Engineer: A lone tryptophan sits among acidic residues at this site on a Rhizobium DUF6894 domain-containing protein. The binder is an antibody Fv, numbered sequentially along each chain.

Target: MLYYFNLCSDDWIDIDQQGVDLPTLEDARREADRAAREMVAELVLENRRIDGLRFEIADQDGNRLETVRFRDVIRFE

Starting design: VH: QVQLVQSGAEVKKPGASVKVSCKAFGYGSSWLRAHWVRQAPGQGLEWVGWINRYFPQTNYAQKFQGRVTMTRDTSISTAYMELSRLRSDDTAVYYCARLLAVGSEMDIWGQGTMVTVSS VL: DIQMTQSPSSVSASVGDRVTIACRASESVSSYFNWYQQRPGKAPQLLIYAVSNLESGVPSRFSGSGSGTDFTLTINSLQPEDFATYYCQQVYNSRVTFGGGTKLEIK

Predicted complex (target, then binder):
Amino acid sequence: MLYYFNLCSDDWIDIDQQGVDLPTLEDARREADRAAREMVAELVLENRRIDGLRFEIADQDGNRLETVRFRDVIRFE
Amino acid sequence: QVQLVQSGAEVKKPGASVKVSCKAFGYGSSWLRAHWVRQAPGQGLEWVGWINRYFPQTNYAQKFQGRVTMTRDTSISTAYMELSRLRSDDTAVYYCARLLAVGSEMDIWGQGTMVTVSS
Amino acid sequence: DIQMTQSPSSVSASVGDRVTIACRASESVSSYFNWYQQRPGKAPQLLIYAVSNLESGVPSRFSGSGSGTDFTLTINSLQPEDFATYYCQQVYNSRVTFGGGTKLEIK
Repeated sequence: MLYYFNLCSDDWIDIDQQGVDLPTLEDARREADRAAREMVAELVLENRRIDGLRFEIADQDGNRLETVRFRDVIRFE
Repeated sequence: QVQLVQSGAEVKKPGASVKVSCKAFGYGSSWLRAHWVRQAPGQGLEWVGWINRYFPQTNYAQKFQGRVTMTRDTSISTAYMELSRLRSDDTAVYYCARLLAVGSEMDIWGQGTMVTVSS
Repeated sequence: DIQMTQSPSSVSASVGDRVTIACRASESVSSYFNWYQQRPGKAPQLLIYAVSNLESGVPSRFSGSGSGTDFTLTINSLQPEDFATYYCQQVYNSRVTFGGGTKLEIK
């Protein structure tokens, strides 16, 4: 199934016009989570803000299936 | 401190293809998108396209559609741009530039790769 | 693709002067708009992002303004190191267009 990985902030949306063929929504969530963790690490090293950054995973009809917030991929304990 | 290091200068004949590489170095060296921008001698900046690091997505400027292919090898943090059916007006310095996250800015640029197409 | 019209193509000014560079988009680009500085023989460098935000290390004499289709870069109290070419850039819908550039010559 095609999953679309839209990258969003408070004032910007980067719409995925191609999609990625993955077996399940869980696979799509895992890919977005991995990408978000790698990006958060880079943003921290660059002293950049991560507030409001998130992936919005959508189907081919534009229905929002899942949200992966960058702030939620960080462990503080 | 992140650096983008590009492959060396190329001289090509009309009708040939060229493949330019752009490797990211430094601790935590990552990019969401690698952009390619070219600049002909004495001219302005012209966007060629981008490739996403994390997903198999590309976006090409209309002028280059059908002649450009962008790929990447994430295991070595490297993006590639291949331009085919070269002509003399493709002579330019080709830059890679990274987009780290949402925002749209190209915050780090490679040193440029001169591609000369001589007839 | 959205066209970016940048003016003037060149400007000659003295140290201490105020310089204004304009950029117009053929369609609204909202706030998806940046400025770059390119010194001779060097790669471009990000100067201002999202219309008005200064990149780290950019002096406060630089400012950006505008919205929609009309954008302006202003340099207050011009310095010798500001001799460069300036490019505007739109990135609406993740497609990119640069303006034609403005060469700033300091006399």

How do they meet?

Analyst: The target's Trp12 lies against both heavy and light loops, while heavy loops also cover a neighbouring helix. Every structure and binding effect here is computed by prediction, not measured. I label binder residues heavy or light; the rest are the target's.

Engineer: What does heavy G28W+Y54S do?

Analyst: It comes out behind in the prediction, so the starting design remains the parent, our best so far. Heavy Gly28 grazes Glu42 and Leu45, and heavy Tyr54 covers Ala35, Glu38 and Met39. The variant has no reliable placement, so neither mutation can be singled out.

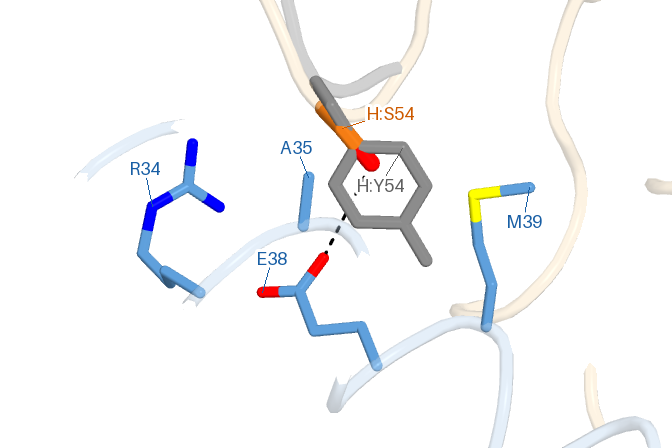
Heavy Y54S near target Arg34, Ala35, Glu38 and Met39, with the old side chain gray, the new orange and target residues blue. Here and below, any dashes link polar atoms that lie close in one sampled model; some don't hold up in repeat predictions, and the text doesn't count them.

Engineer: And heavy Y54K+T58L?

Analyst: That is predicted to bind far more weakly. It replaces the same ring, along with heavy Thr58, which makes a backbone hydrogen bond to Gln18. The pose is again too uncertain to read new contacts.

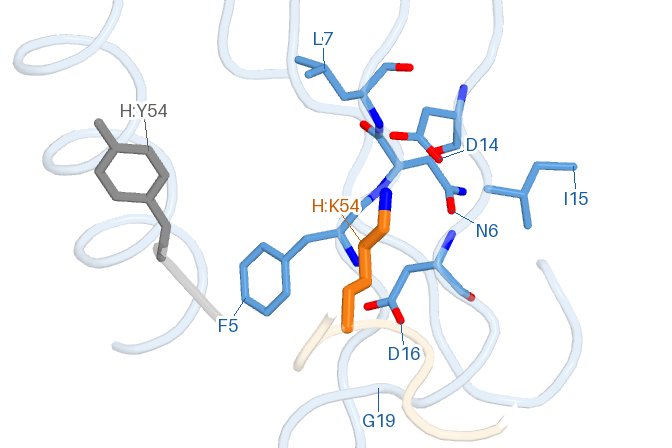
Heavy Y54K, laid onto the parent's pose, with target Phe5, Leu7, Asp14 and Asp16.

Engineer: What about light Y32R?

Analyst: It is predicted to bind more tightly and becomes the parent. Arginine keeps tyrosine's contact with Trp12 and adds a salt bridge to Asp14. Its flat, charged tip probably suits an aromatic ring beside an acid, though contacts also shift elsewhere.

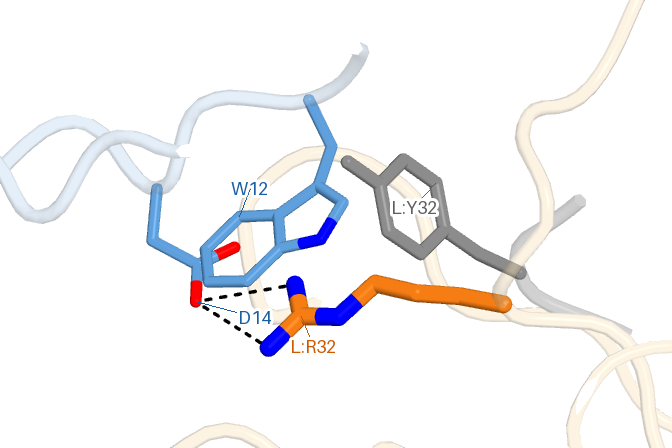
Light Y32R with target Trp12 and Asp14, the old binder laid onto the new pose.

Engineer: How does heavy Y54I+V102E fare?

Analyst: The pair comes out ahead in the prediction, and both carry forward. Heavy Ile54 keeps only Ala35. Heavy Val102 nestles against Leu7, Leu43, Leu53 and Phe70, whereas glutamate merely brushes Trp12 and Leu53. These thinner contacts don't explain the gain, and neither mutation is isolated.

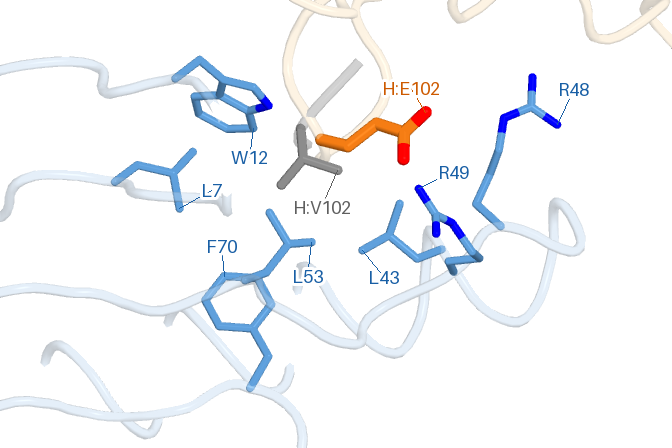
Heavy V102E with target Leu7, Trp12, Leu43, Leu53 and Phe70.

Engineer: What follows from heavy R53M?

Analyst: Much weaker predicted binding. Heavy Arg53 forms a salt bridge with Glu38, while neutral methionine finds no lasting partner. Heavy Ala101 also loses its backbone hydrogen bond to Glu42. A new bridge from heavy Arg33 to Asp14 apparently cannot compensate.

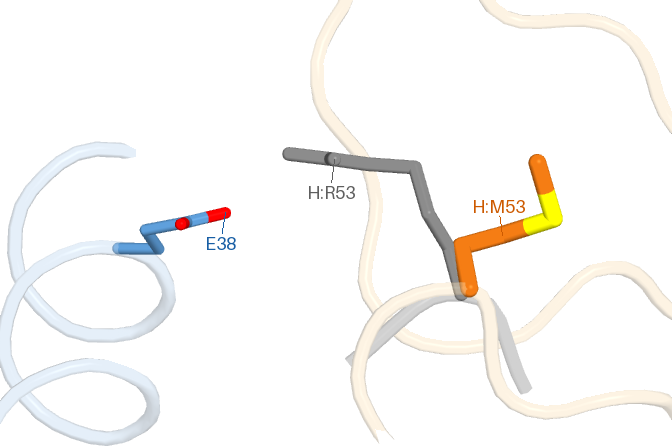
Heavy R53M with target Glu38.

Engineer: Take heavy I54Y + light V51A.

Analyst: This round falls behind in the prediction. Heavy Tyr54 regains Glu38 and Met39, but heavy Ala101 loses its bond to Glu42 and heavy Leu100 leaves Arg48. Light position 51 has no stable target contact either way. The cost can't be assigned to one mutation.

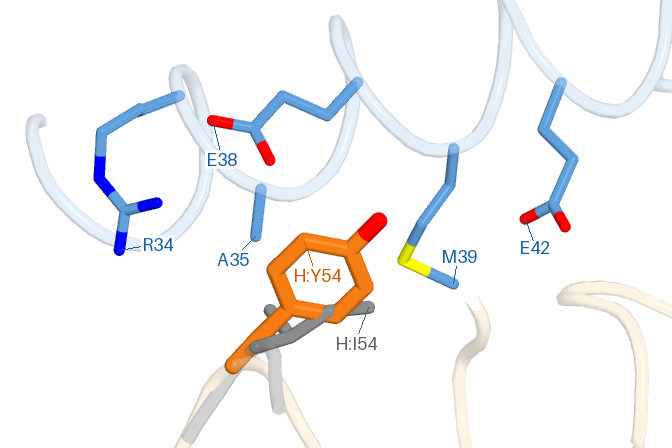
Heavy I54Y with target Ala35, Glu38, Met39 and Glu42.

Engineer: And heavy E102L + light S94R?

Analyst: Together they are predicted to bind more weakly. Heavy Leu102 rests against Trp12, Leu43 and Leu53, and light Arg94 keeps serine's contacts with Asp14. However, heavy Leu100 loses Glu42 and Arg48, and heavy Thr58 loses Gln18, which may outweigh the added packing.

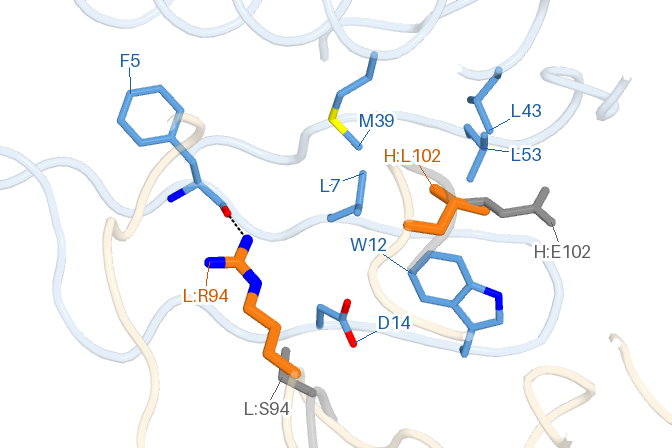
Heavy E102L + light S94R with target Trp12, Asp14, Leu43 and Leu53.

Engineer: What about heavy I54T+L100A + light E55R?

Analyst: The prediction puts it behind the parent. Heavy Thr54 still meets Ala35, but heavy Ala100 only skims Glu42, where leucine spans Glu42, Glu46 and Arg48. Reversing the charge of light Glu55 removes its salt bridge to Arg48. Either loss could contribute.

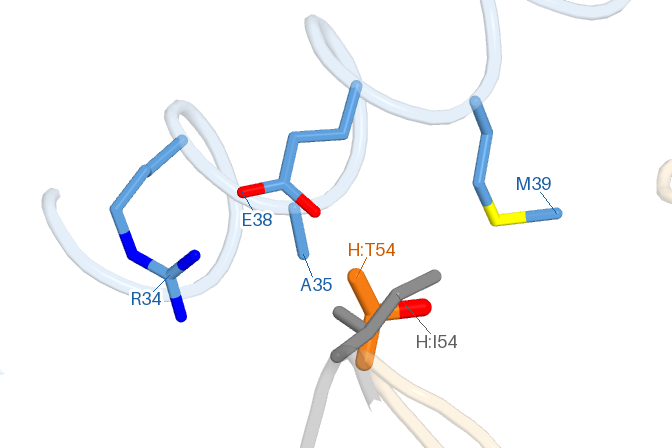
Heavy I54T with target Arg34, Ala35, Glu38 and Met39.

Engineer: How does light N93Y compare?

Analyst: Predicted binding is weaker. Tyrosine touches Ile13 as well as Ile15, but gives up asparagine's hydrogen bond to the Ile15 backbone. That polar link seems worth more than extra nonpolar surface.

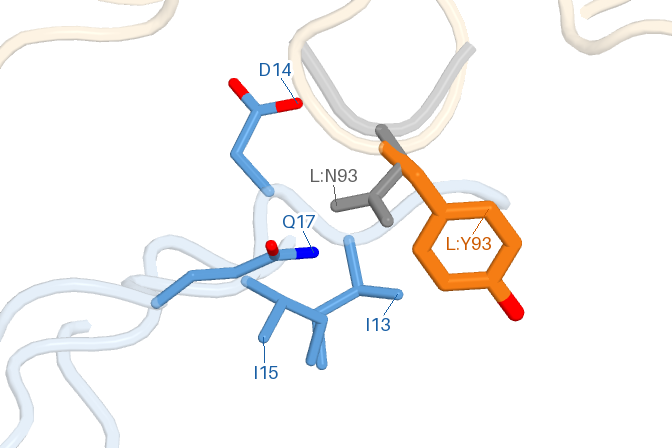
Light N93Y with target Ile13, Asp14, Ile15 and Gln17.

Engineer: And heavy D107A?

Analyst: It comes out far behind in the prediction. Heavy Asp107 sits near the similarly charged Glu46, so alanine, which makes no lasting contact, should ease repulsion. Heavy Leu100 loses Glu42, hinting that the aspartate supports the loop's shape, but direct contacts don't explain the drop.

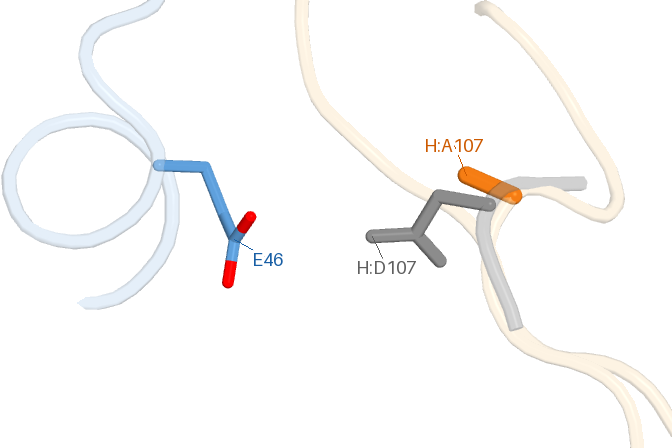
Heavy D107A with target Glu46.

Engineer: What happens with heavy L100G?

Analyst: The design is predicted to bind far more weakly. Leucine lies across Glu42, Glu46 and Arg48; glycine hardly reaches Glu46, and heavy Ala101 loses its bond to Glu42. Long charged side chains have carbon stems that leucine can cover, and glycine may also loosen the loop.

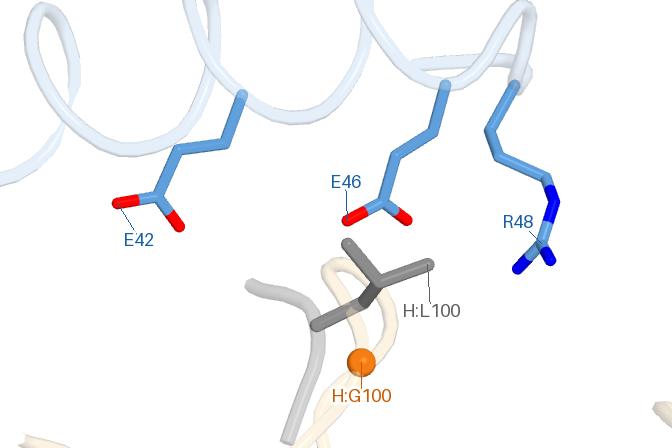
Heavy L100G with target Glu42, Glu46 and Arg48.

Engineer: How about heavy S30A+W31S+I54Y?

Analyst: This comes out ahead in the prediction and becomes the parent. Heavy Ala30 now grazes Glu42, while heavy Ser31 drops tryptophan's faint contact there. Heavy Tyr54 keeps Ala35 and adds Met39 and a backbone hydrogen bond to Arg34. The same mutation falls behind alongside light V51A, so its companions appear to matter, and none earns sole credit.

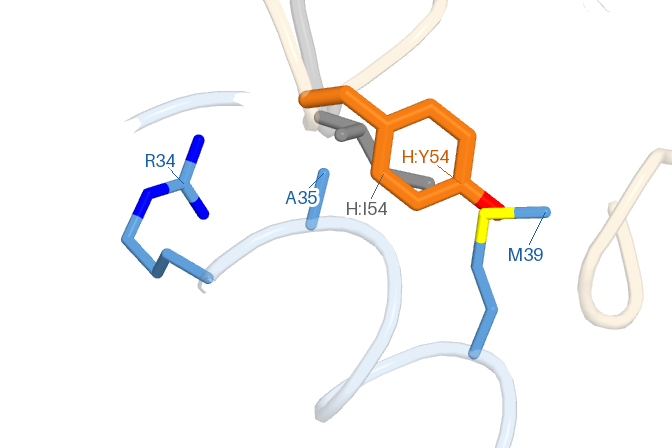
Heavy I54Y with target Arg34, Ala35 and Met39.

Engineer: What does heavy A34T do?

Analyst: It trails the new parent in the prediction. Neither side chain steadily touches the target, yet heavy Ala101 loses its bond to Glu42 and light Ser30 leaves Trp12. The branched threonine may nudge the loops indirectly.

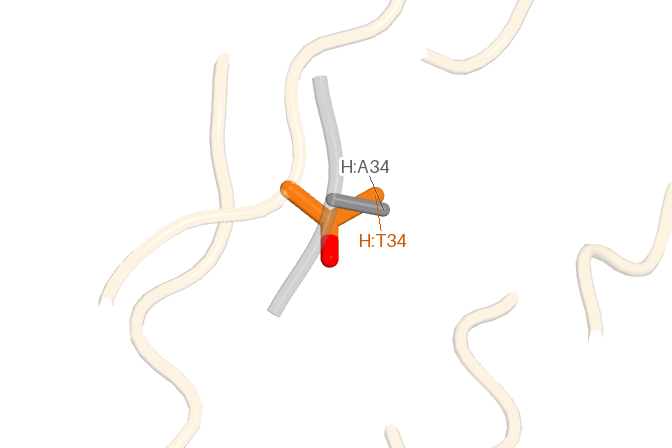
Heavy A34T, with no target residue close enough to draw.

Engineer: And heavy R53K + light V91Y+S94G?

Analyst: Binding is predicted to be much weaker. Heavy Lys53 stays positive but only brushes Glu38, losing the salt bridge. Light Gly94 gives up serine's backbone hydrogen bond to Asp14, and light Tyr91 gains just a faint touch there. Either lost bond could matter.

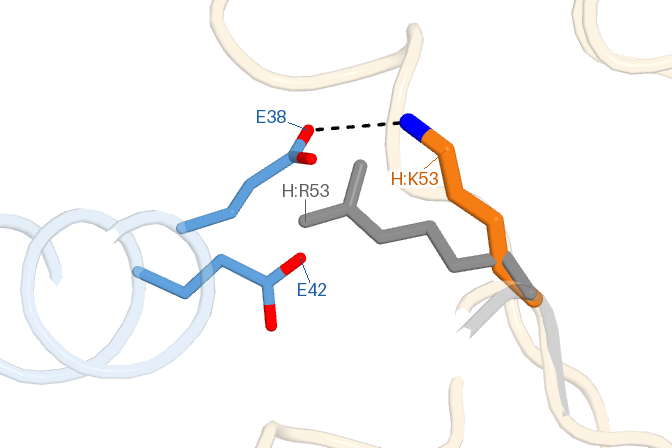
Heavy R53K with target Glu38 and Glu42.

Engineer: What about heavy A101L?

Analyst: It lands far behind in the prediction. Leucine meets Met39 and Leu43 as alanine does, but the backbone hydrogen bond to Glu42 disappears, and heavy Glu102 and light Ser30 both leave Trp12. The extra bulk probably displaces the loop.

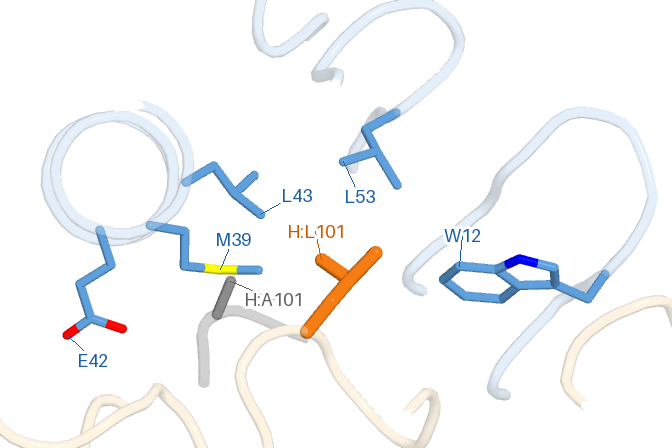
Heavy A101L with target Trp12, Met39, Glu42 and Leu43.

Engineer: Which design is best overall?

Analyst: The one with heavy S30A+W31S+V102E + light Y32R, and heavy Tyr54 restored. It comes out far ahead of the start in the prediction, with a confidently modelled interface.

Its sequence: VH: QVQLVQSGAEVKKPGASVKVSCKAFGYGSASLRAHWVRQAPGQGLEWVGWINRYFPQTNYAQKFQGRVTMTRDTSISTAYMELSRLRSDDTAVYYCARLLAEGSEMDIWGQGTMVTVSS VL: DIQMTQSPSSVSASVGDRVTIACRASESVSSRFNWYQQRPGKAPQLLIYAVSNLESGVPSRFSGSGSGTDFTLTINSLQPEDFATYYCQQVYNSRVTFGGGTKLEIK

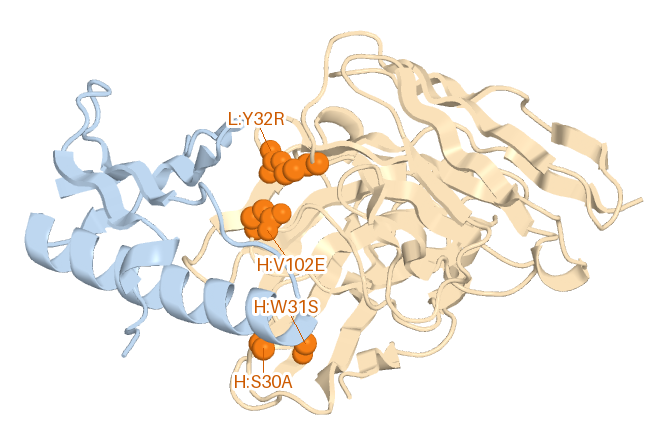
The final complex, target pale blue and binder pale orange, with side chains that differ from the start as orange spheres.

Engineer: So what does this target want from a binder?

Analyst: Around Trp12, the predictions favor arginine at light 32, reaching both the ring and Asp14, with light Asn93 and light Ser94 hydrogen bonding to Ile15 and Asp14. Along the helix, they favor heavy Arg53 opposite Glu38, a substantial nonpolar side chain like heavy Leu100, and a small one like heavy Ala101, whose backbone bonds to Glu42. Heavy Asp107 is favored despite its acidic neighbour.

Evidence is less direct for heavy Tyr54, heavy Glu102 and light Glu55 opposite Arg48, which change only in combinations. Heavy Phe55 against Phe5 and Val20, heavy Arg98 with Glu46 and heavy Glu105 with Arg48 appear at both start and finish, but go untested.

The predictions disfavor adding bulk at heavy 34 or 101, stripping heavy 100 of its side chain, and trading a salt bridge or hydrogen bond for a more hydrophobic residue.